The target is a winged helix-turn-helix domain-containing protein from Streptomyces.

Target sequence: MSSYPLVGDGIDPVVLSRTLSLPHPQMRVVAFYLTARKDPEFDYGVVMTGQEIAEAIDMNRTTFSKQLPVLTKAGWLRVAQRHGNVTYYGLGPVAEPERSNVVPLRRTA

Starting nanobody, numbered sequentially along the chain: EVQLVESGGGVVQPGGSLRLSCAASGFTLGYYIMYWYRQAAGIERELIASILLFVLIKYVDSVKGRFTISRDNSENTMYLQMNSLRAEDTGLYYCARPRTNRGYLLRAGASEMDYWGQGTLVTVSS

A model of the two together, with the target as the first chain:
Amino acid sequence: MSSYPLVGDGIDPVVLSRTLSLPHPQMRVVAFYLTARKDPEFDYGVVMTGQEIAEAIDMNRTTFSKQLPVLTKAGWLRVAQRHGNVTYYGLGPVAEPERSNVVPLRRTA
Amino acid sequence: EVQLVESGGGVVQPGGSLRLSCAASGFTLGYYIMYWYRQAAGIERELIASILLFVLIKYVDSVKGRFTISRDNSENTMYLQMNSLRAEDTGLYYCARPRTNRGYLLRAGASEMDYWGQGTLVTVSS
């Protein structure tokens, strides 16, 4: 729906404060995903390869890849869509305002 | 009420250094992606650097290694340290902010910025 990730005037102050405790590699990855374009056709995932993202944030490709499962488990990222062997990520619930959770947990198999 | 004020420009010889400031009011600078642009006479404004969360900083190739962007949240001010200045760096330097934090670090064209400072002039000449 909205093409911006949070509130309309900037990064939500609560979300910003949550990033300040992250280790720098994770903070760089989260900062990228907070500002990157989300594609509604890919469930608001960032449609870029891991190599493209790692280059954009000046991070070694292997180091970048290691952050993804950690950040997903921590709720900063979520898997938006998988196409073959490629996984596209979007923002997870930690990166959303406290009142917005559009996907309730269900027993889905 | 959103206001950006650049300062620190001046006349300097090639190889010299200057430090520009961008003082923000009416908003908290640290909540937004912030940009530096420059404009030489007769051409369009050119994006030169961007900063988000003081850890995600990008420069265009022409200034990479010579310019350093930084931010002081307690002063609500962004800086551009310019070293090894060249004649082609001459121009008006602007700081800018988009309306929202939508977009990419180095793909933000001037038309995507909603707030600009008035600019500070940098002249590099002998």

All structures and outcomes here were predicted by computation, not measured.

The first mutant made the binder edits Tyr32→Arg + Tyr104→Asp. Tyr32 had rested on target Asp9 and Gly10, hydrogen-bonding to the Asp9 backbone, and Tyr104 on target Arg37. Compared with the starting design, the mutant showed a loss of predicted affinity. No reliable binding arrangement emerged, suggesting that complementary charges could not replace one or both rings. The edits were dropped.

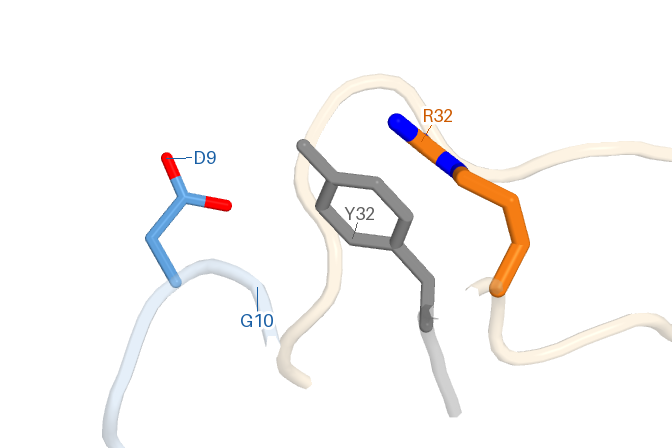
Tyr32→Arg beside target Asp9 and Gly10, with the old side chain gray, the new one orange and target residues blue. Throughout, dashed lines are the polar contacts of just the one model drawn; the text counts only contacts that most of the models share.

Next came Leu52→Phe + Phe54→Pro + Asn101→Ile. In CDR2, Leu52 had contacted target Ile11, Ala31 and Thr35, while Phe54 grazed target Leu20; Asn101 in CDR3 made only faint contacts. With these edits, predicted binding improved, and all were kept. Phe52 and Pro54 retained their predecessors' partners, while Ile101 settled against target Gly10 and Ile11 and formed a backbone hydrogen bond with Asp9. Fuller hydrophobic coverage around target Ile11 may have helped.

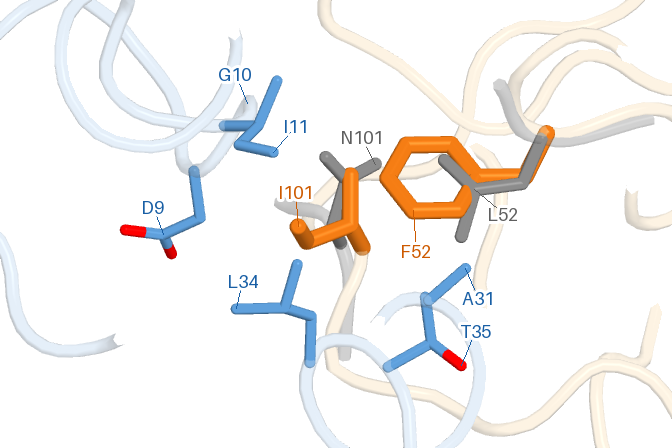
Asn101→Ile and Leu52→Phe among target Asp9, Gly10, Ile11, Ala31 and Thr35.

Ile101→Asn + Arg102→Trp + Glu112→Gln altered CDR3. Ile101 had held target residues 9–11, Arg102 had skimmed target residues 34–36, and Glu112 had no lasting contact. This mutant was predicted to be a far weaker binder than the best design so far. Its placement was uncertain, though losing the hydrophobic isoleucine was one plausible cause.

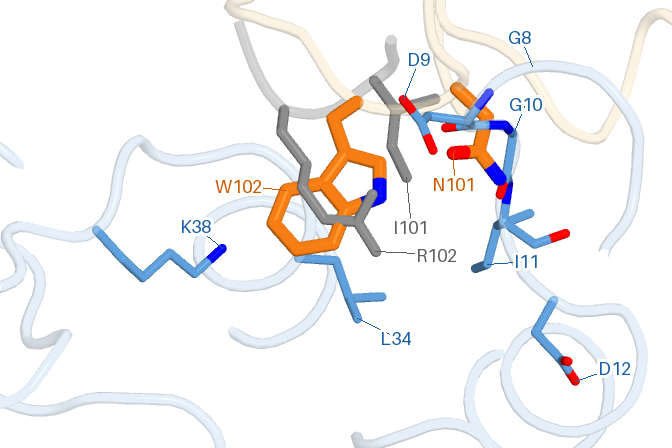
Ile101→Asn and Arg102→Trp, overlaid on the earlier design's pose, near target Asp9, Ile11 and Leu34.

Gly30→Glu + Leu105→Phe changed a CDR1 glycine that brushed target Ile11 and Leu16, and a CDR3 leucine without a steady partner. Set against the best design so far, this was a stronger predicted binder, and it was carried forward. Glu30 leaned on target Leu16, while Phe105 lay against target Thr35, their backbones hydrogen-bonded. Either added contact could explain the gain.

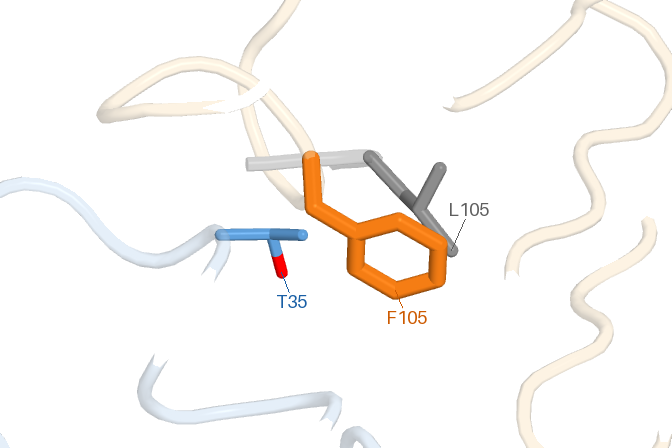
Leu105→Phe beside target Thr35.

In Leu53→Tyr + Arg97→Leu + Leu106→Tyr, Leu53 had lightly touched the target's helices, Arg97 had no steady contact, and Leu106 had met target Met48 and Ala56. The edits reduced predicted binding. Tyr53 reached target Leu16, Leu20 and Met27, but Tyr106 lost target Met48, and Ile101 lost its hold on target Asp9 and Gly10. The CDR3 losses perhaps outweighed the new packing.

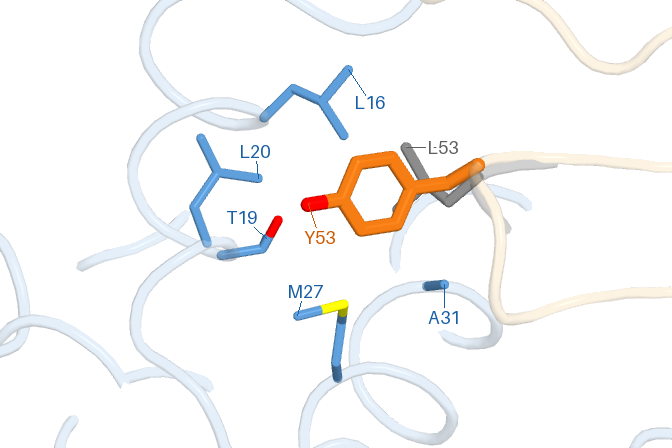
Leu53→Tyr among target Leu16, Thr19, Leu20, Met27 and Ala31.

Tyr31→Asp + Phe52→Leu + Gly103→Pro followed. Tyr31 had covered target Ile11, Pro13 and Leu16; Phe52, target Ile11, Ala31, Leu34 and Thr35; and Gly103 had bonded to the target's Thr35 backbone. Compared with the best design so far, the mutant showed a large loss of predicted affinity. No dependable complex emerged. All three edits were suspects: aspartate brings charge to a hydrophobic patch, leucine offers less surface, and proline restricts the backbone.

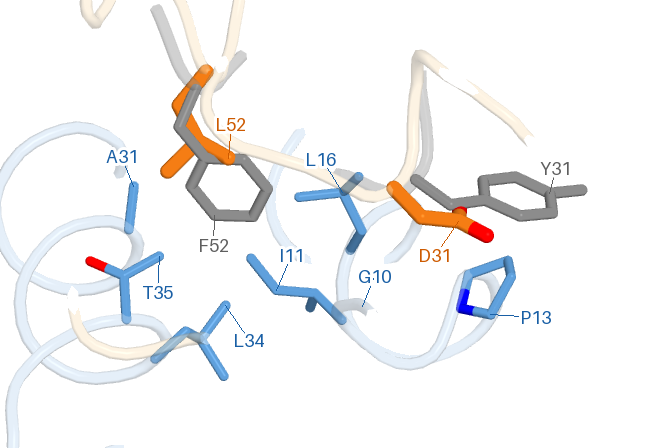
Phe52→Leu and Tyr31→Asp with target Ile11, Pro13, Leu16, Ala31 and Thr35.

Glu30→Gly + Thr100→Ser + Ile101→Val shortened side chains that lay against target Leu16, Asp9, and Gly10 and Ile11, respectively. When they were introduced, modelled binding declined. Gly30 and Ser100 made only glancing contact, and Val101 kept its packing but lacked the backbone bond to target Asp9. Several small losses may have added up.

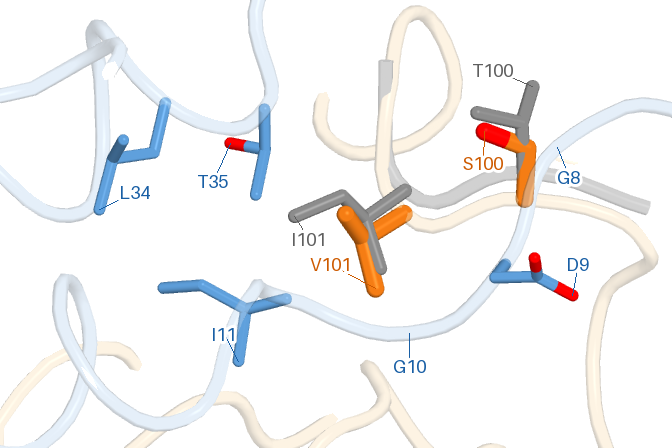
Ile101→Val and Thr100→Ser near target Gly8, Asp9, Gly10 and Ile11.

Phe52→Leu + Ile57→Thr replaced the ring lying between target Ile11 and Leu34, and an isoleucine that scarcely reached target Asp58. The mutant was a far weaker predicted binder than the best design so far. Leu52 missed target Leu34, and binder Tyr31 lost its packing against target Ile11. Since Thr57 stayed peripheral, the missing ring was the likelier cause.

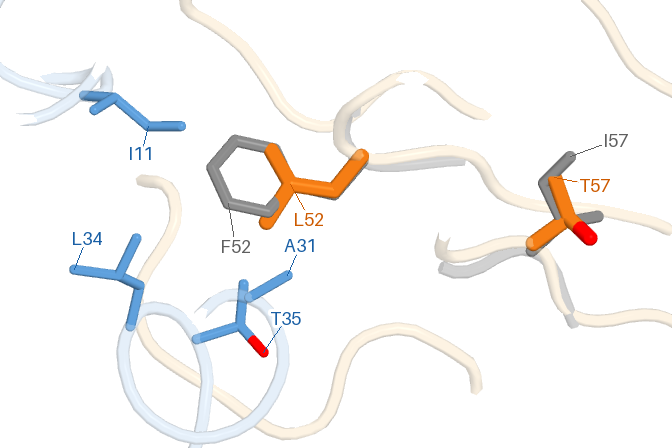
Phe52→Leu and Ile57→Thr with target Ile11, Ala31, Leu34 and Thr35.

Phe52→Leu + Thr100→Ser + Ile101→Tyr changed the same ring and two residues lying along target residues 9–11. Set against the best design so far, this was a much weaker binder in the prediction. Leu52 held only target Ile11 and Thr35, while Tyr101 reached target Leu34 but lost the Asp9 bond. A ring at 101 apparently could not stand in for one at 52.

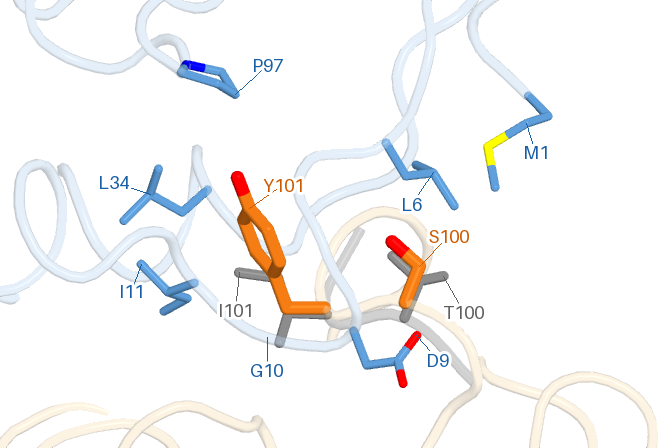
Ile101→Tyr and Thr100→Ser near target Asp9, Gly10, Ile11 and Leu34.

Thr100→Ser + Tyr104→Ala + Leu106→Pro lay wholly within CDR3. Thr100 had touched target Asp9, Tyr104 had bonded to the target's Thr35 backbone, and Leu106 had met target Met48 and Ala56. The edits greatly boosted predicted binding and were kept. Those contacts survived except the one to Met48, while binder Pro54 gained target Met27, Phe105 gained target Ile57, and Glu112 formed a salt bridge with target Arg37. A trimmer, stiffer loop may have seated better, though no single edit could be credited.

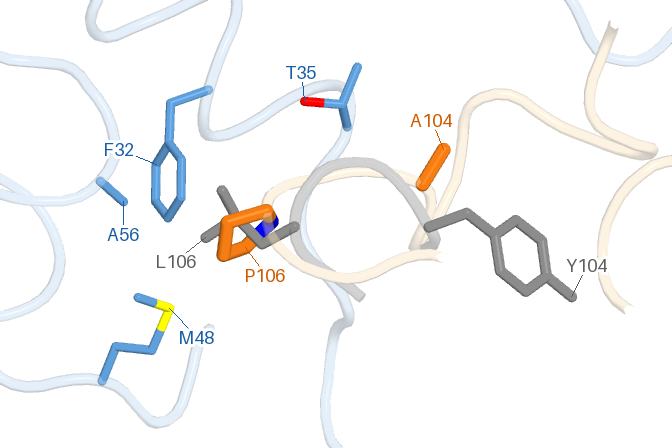
Leu106→Pro and Tyr104→Ala near target Phe32, Thr35, Met48 and Ala56.

Glu30→Ile + Ile101→Leu + Phe105→Leu came next. Glu30 had touched target Leu16, Ile101 target residues 9–11, and Phe105 target Phe32, Thr35, Ala56 and Ile57. Compared with the new best design, the mutant showed a steep loss of computed affinity. Ile30 kept its partner, but Leu101 lost the bond to target Asp9, and Leu105 missed target Ala56 and Ile57. Shape seemed to matter beyond hydrophobicity.

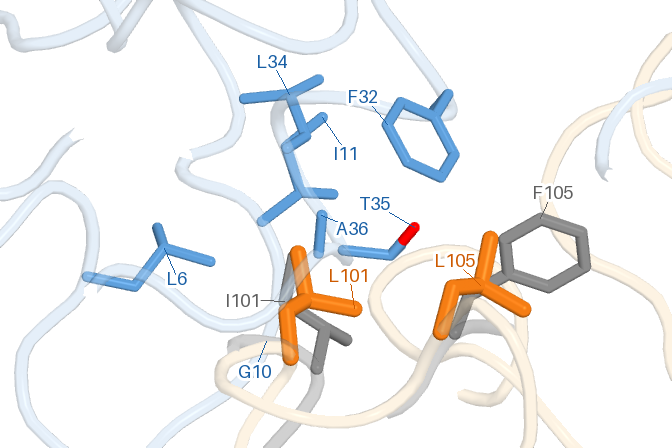
Phe105→Leu and Ile101→Leu among target Gly10, Ile11, Phe32, Leu34 and Thr35.

In Tyr31→Val + Leu53→Asn + Ser100→His, Tyr31 had spanned target Ile11, Pro13 and Leu16, Leu53 had touched target Thr19, and Ser100 target Asp9. With these edits, predicted binding fell sharply. Val31 kept the backbone bond to target Ile11 but missed Pro13 and Leu16, probably being too short. Asn53 and His100 hardly engaged, and Ile101 lost its bond to target Asp9.

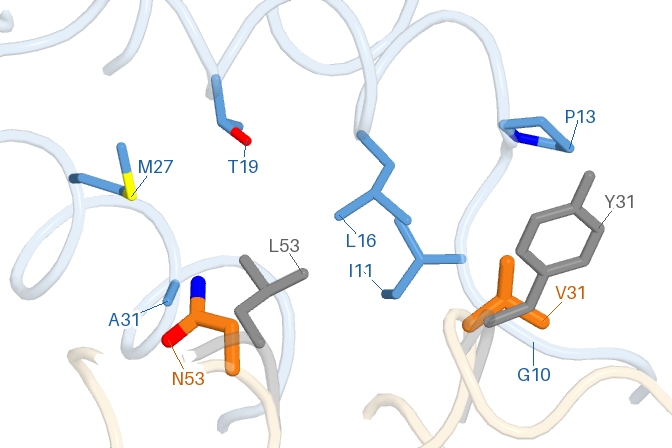
Tyr31→Val and Leu53→Asn with target Ile11, Pro13, Leu16 and Thr19.

Phe52→Pro + Arg99→Ser replaced the ring contacting target Ile11, Ala31, Leu34 and Thr35, and an arginine that grazed target Asp9. This mutant was predicted to bind far more weakly than the best design so far. Ser99 still grazed the same residue, but Pro52 made no stable contact, probably leaving that largely hydrophobic patch uncovered.

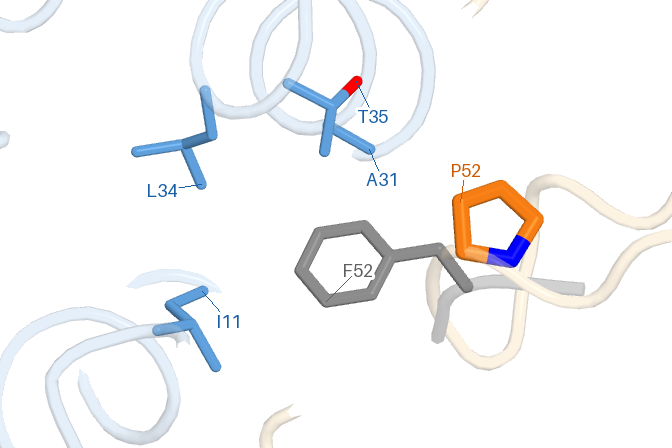
Phe52→Pro beside target Ile11, Ala31, Leu34 and Thr35.

Before Pro54→Ile + Leu56→Asn + Ser100→Glu, Pro54 had met target Met27, Leu56 target Ala31 and Ile57, and Ser100 target Asp9. Set against the best design so far, the mutant was a much weaker predicted binder. It could not be placed reliably. A polar residue on a hydrophobic surface, or a negative charge beside target Asp9, might have been responsible.

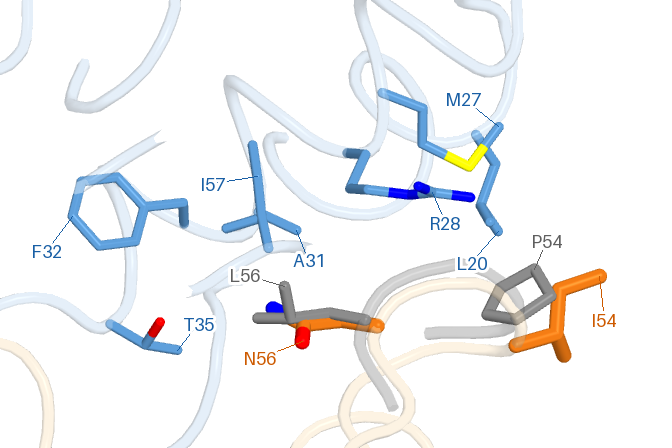
Leu56→Asn and Pro54→Ile, overlaid on the earlier design's pose, near target Met27, Ala31 and Ile57.

Phe52→Leu + Ala104→Tyr restored two starting residues. Phe52 had bridged target Ile11 and the helix bearing Thr35, whose backbone Ala104 had bonded. The edits strongly reduced modelled binding. Leu52 lost target Ile11 and Leu34. Tyr104 kept its bond, but neighbouring Gly103 and Phe105 lost theirs to target Arg37 and Thr35, respectively, suggesting that both loops fitted less well.

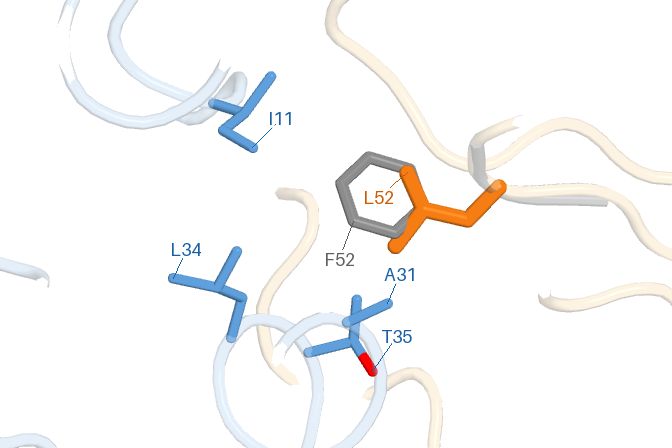
Phe52→Leu among target Ile11, Ala31, Leu34 and Thr35.

In Ile101→Val + Arg102→Ile + Arg107→Tyr, Ile101 had hydrogen-bonded and Arg102 salt-bridged to target Asp9, while Arg107 had brushed target Arg37. Compared with the best design so far, the mutant showed a large drop in predicted affinity. Ile102 found target Leu6 and Arg37, and Tyr107 had no steady partner. Both links to target Asp9 vanished, which likely cost more than the new packing returned.

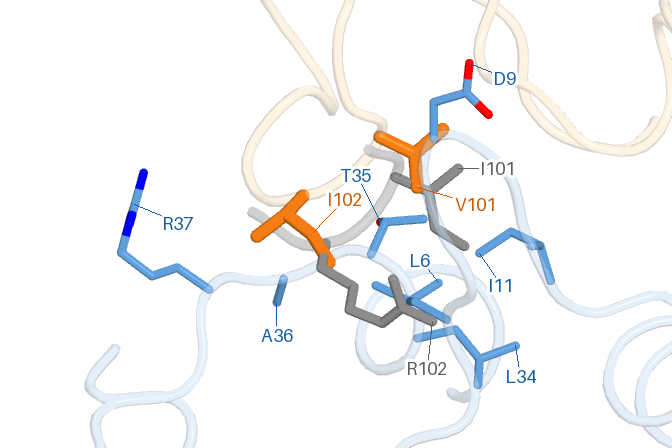
Ile101→Val and Arg102→Ile near target Leu6, Asp9, Ile11 and Arg37.

Tyr31→Phe + Phe52→Gln + Ser100→Gly altered both rings touching target Ile11, and the serine against target Asp9. When they were introduced, predicted binding declined steeply. No trustworthy arrangement was found, but polar glutamine at 52 seemed a likelier cause than the conservative edit at 31.

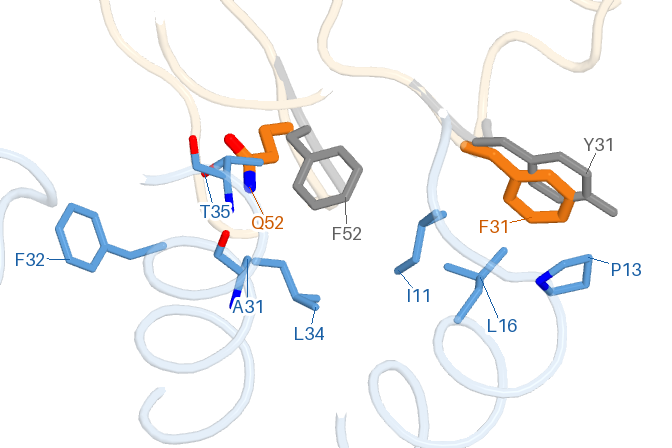
Tyr31→Phe and Phe52→Gln, overlaid on the earlier design's pose, near target Ile11, Pro13, Leu16 and Leu34.

Ser100→Thr + Phe105→Thr + Glu112→Asn changed the serine on target Asp9, the ring spanning target Phe32, Thr35, Ala56 and Ile57, and the salt-bridge partner of target Arg37. The mutant was a far weaker predicted binder than the best design so far. Thr100 kept its contact, but Thr105 touched only target Thr35 and Asn112 disengaged. Lost packing and lost charge pairing may both have contributed.

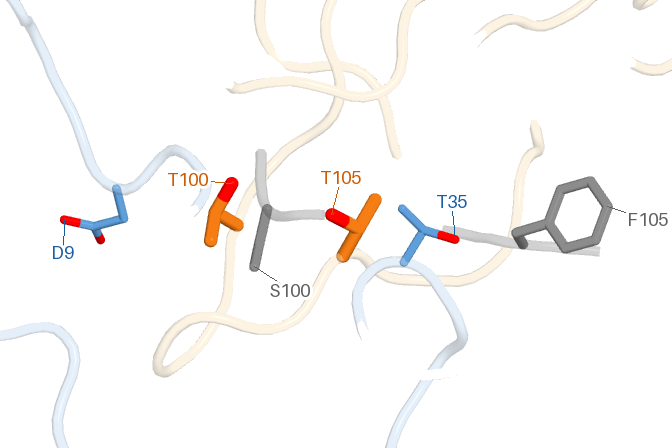
Phe105→Thr and Ser100→Thr near target Asp9 and Thr35, with the old binder overlaid on the new pose.

Ile101→Asn + Phe105→Leu replaced the isoleucine on target Gly10 and Ile11, and the ring reaching from target Phe32 to Ile57. Set against the best design so far, this mutant was computed to bind much more weakly. Asn101 kept the backbone bond to target Asp9 but left Gly10 and Ile11, while Leu105 lost target Ala56, Ile57 and the Thr35 bond. Keeping the Asp9 bond apparently could not offset these losses.

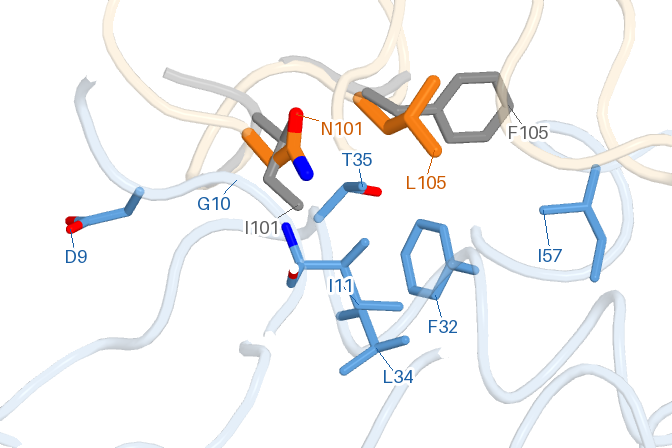
Phe105→Leu and Ile101→Asn among target Asp9, Ile11, Phe32, Thr35 and Ile57.

The best design overall carried Gly30→Glu + Leu52→Phe + Phe54→Pro + Thr100→Ser + Asn101→Ile + Tyr104→Ala + Leu105→Phe + Leu106→Pro. It was predicted to bind far better than the starting nanobody, with a confidently modelled interface.

Final sequence: EVQLVESGGGVVQPGGSLRLSCAASGFTLEYYIMYWYRQAAGIERELIASIFLPVLIKYVDSVKGRFTISRDNSENTMYLQMNSLRAEDTGLYYCARPRSIRGAFPRAGASEMDYWGQGTLVTVSS

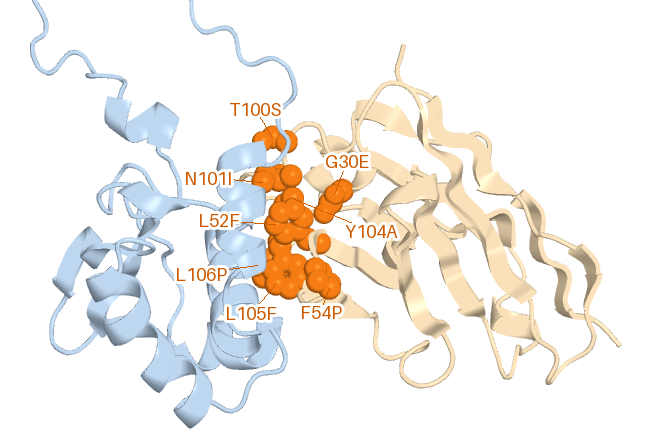
The whole final complex, with the target pale blue, the binder pale orange and side chains differing from the start as orange spheres.

The predictions favored four largely hydrophobic binder anchors, although edits always came in groups and individual roles remained inferences. Tyr31 supplied a ring across target Ile11, Pro13 and Leu16. Phe52 joined target Ile11 to Ala31, Leu34 and Thr35, and Phe105 spanned target Phe32, Thr35, Ala56 and Ile57. At 101, only isoleucine among the residues tried combined packing against target Gly10 and Ile11 with the backbone bond to Asp9.

Around these anchors, the favored design placed nonpolar Pro54, Val55 and Leu56 against the target's helices. Its CDR3 had small residues at 100, 103 and 104 and proline at 106, with backbone bonds to target Thr35 and salt bridges from Arg102 to target Asp9 and from Glu112 to target Arg37. The predictions disfavored mutants that shrank the anchors or made them more polar, put leucine at 52, 101 or 105, or gave up CDR3's hydrogen bonds and salt bridges for packing elsewhere.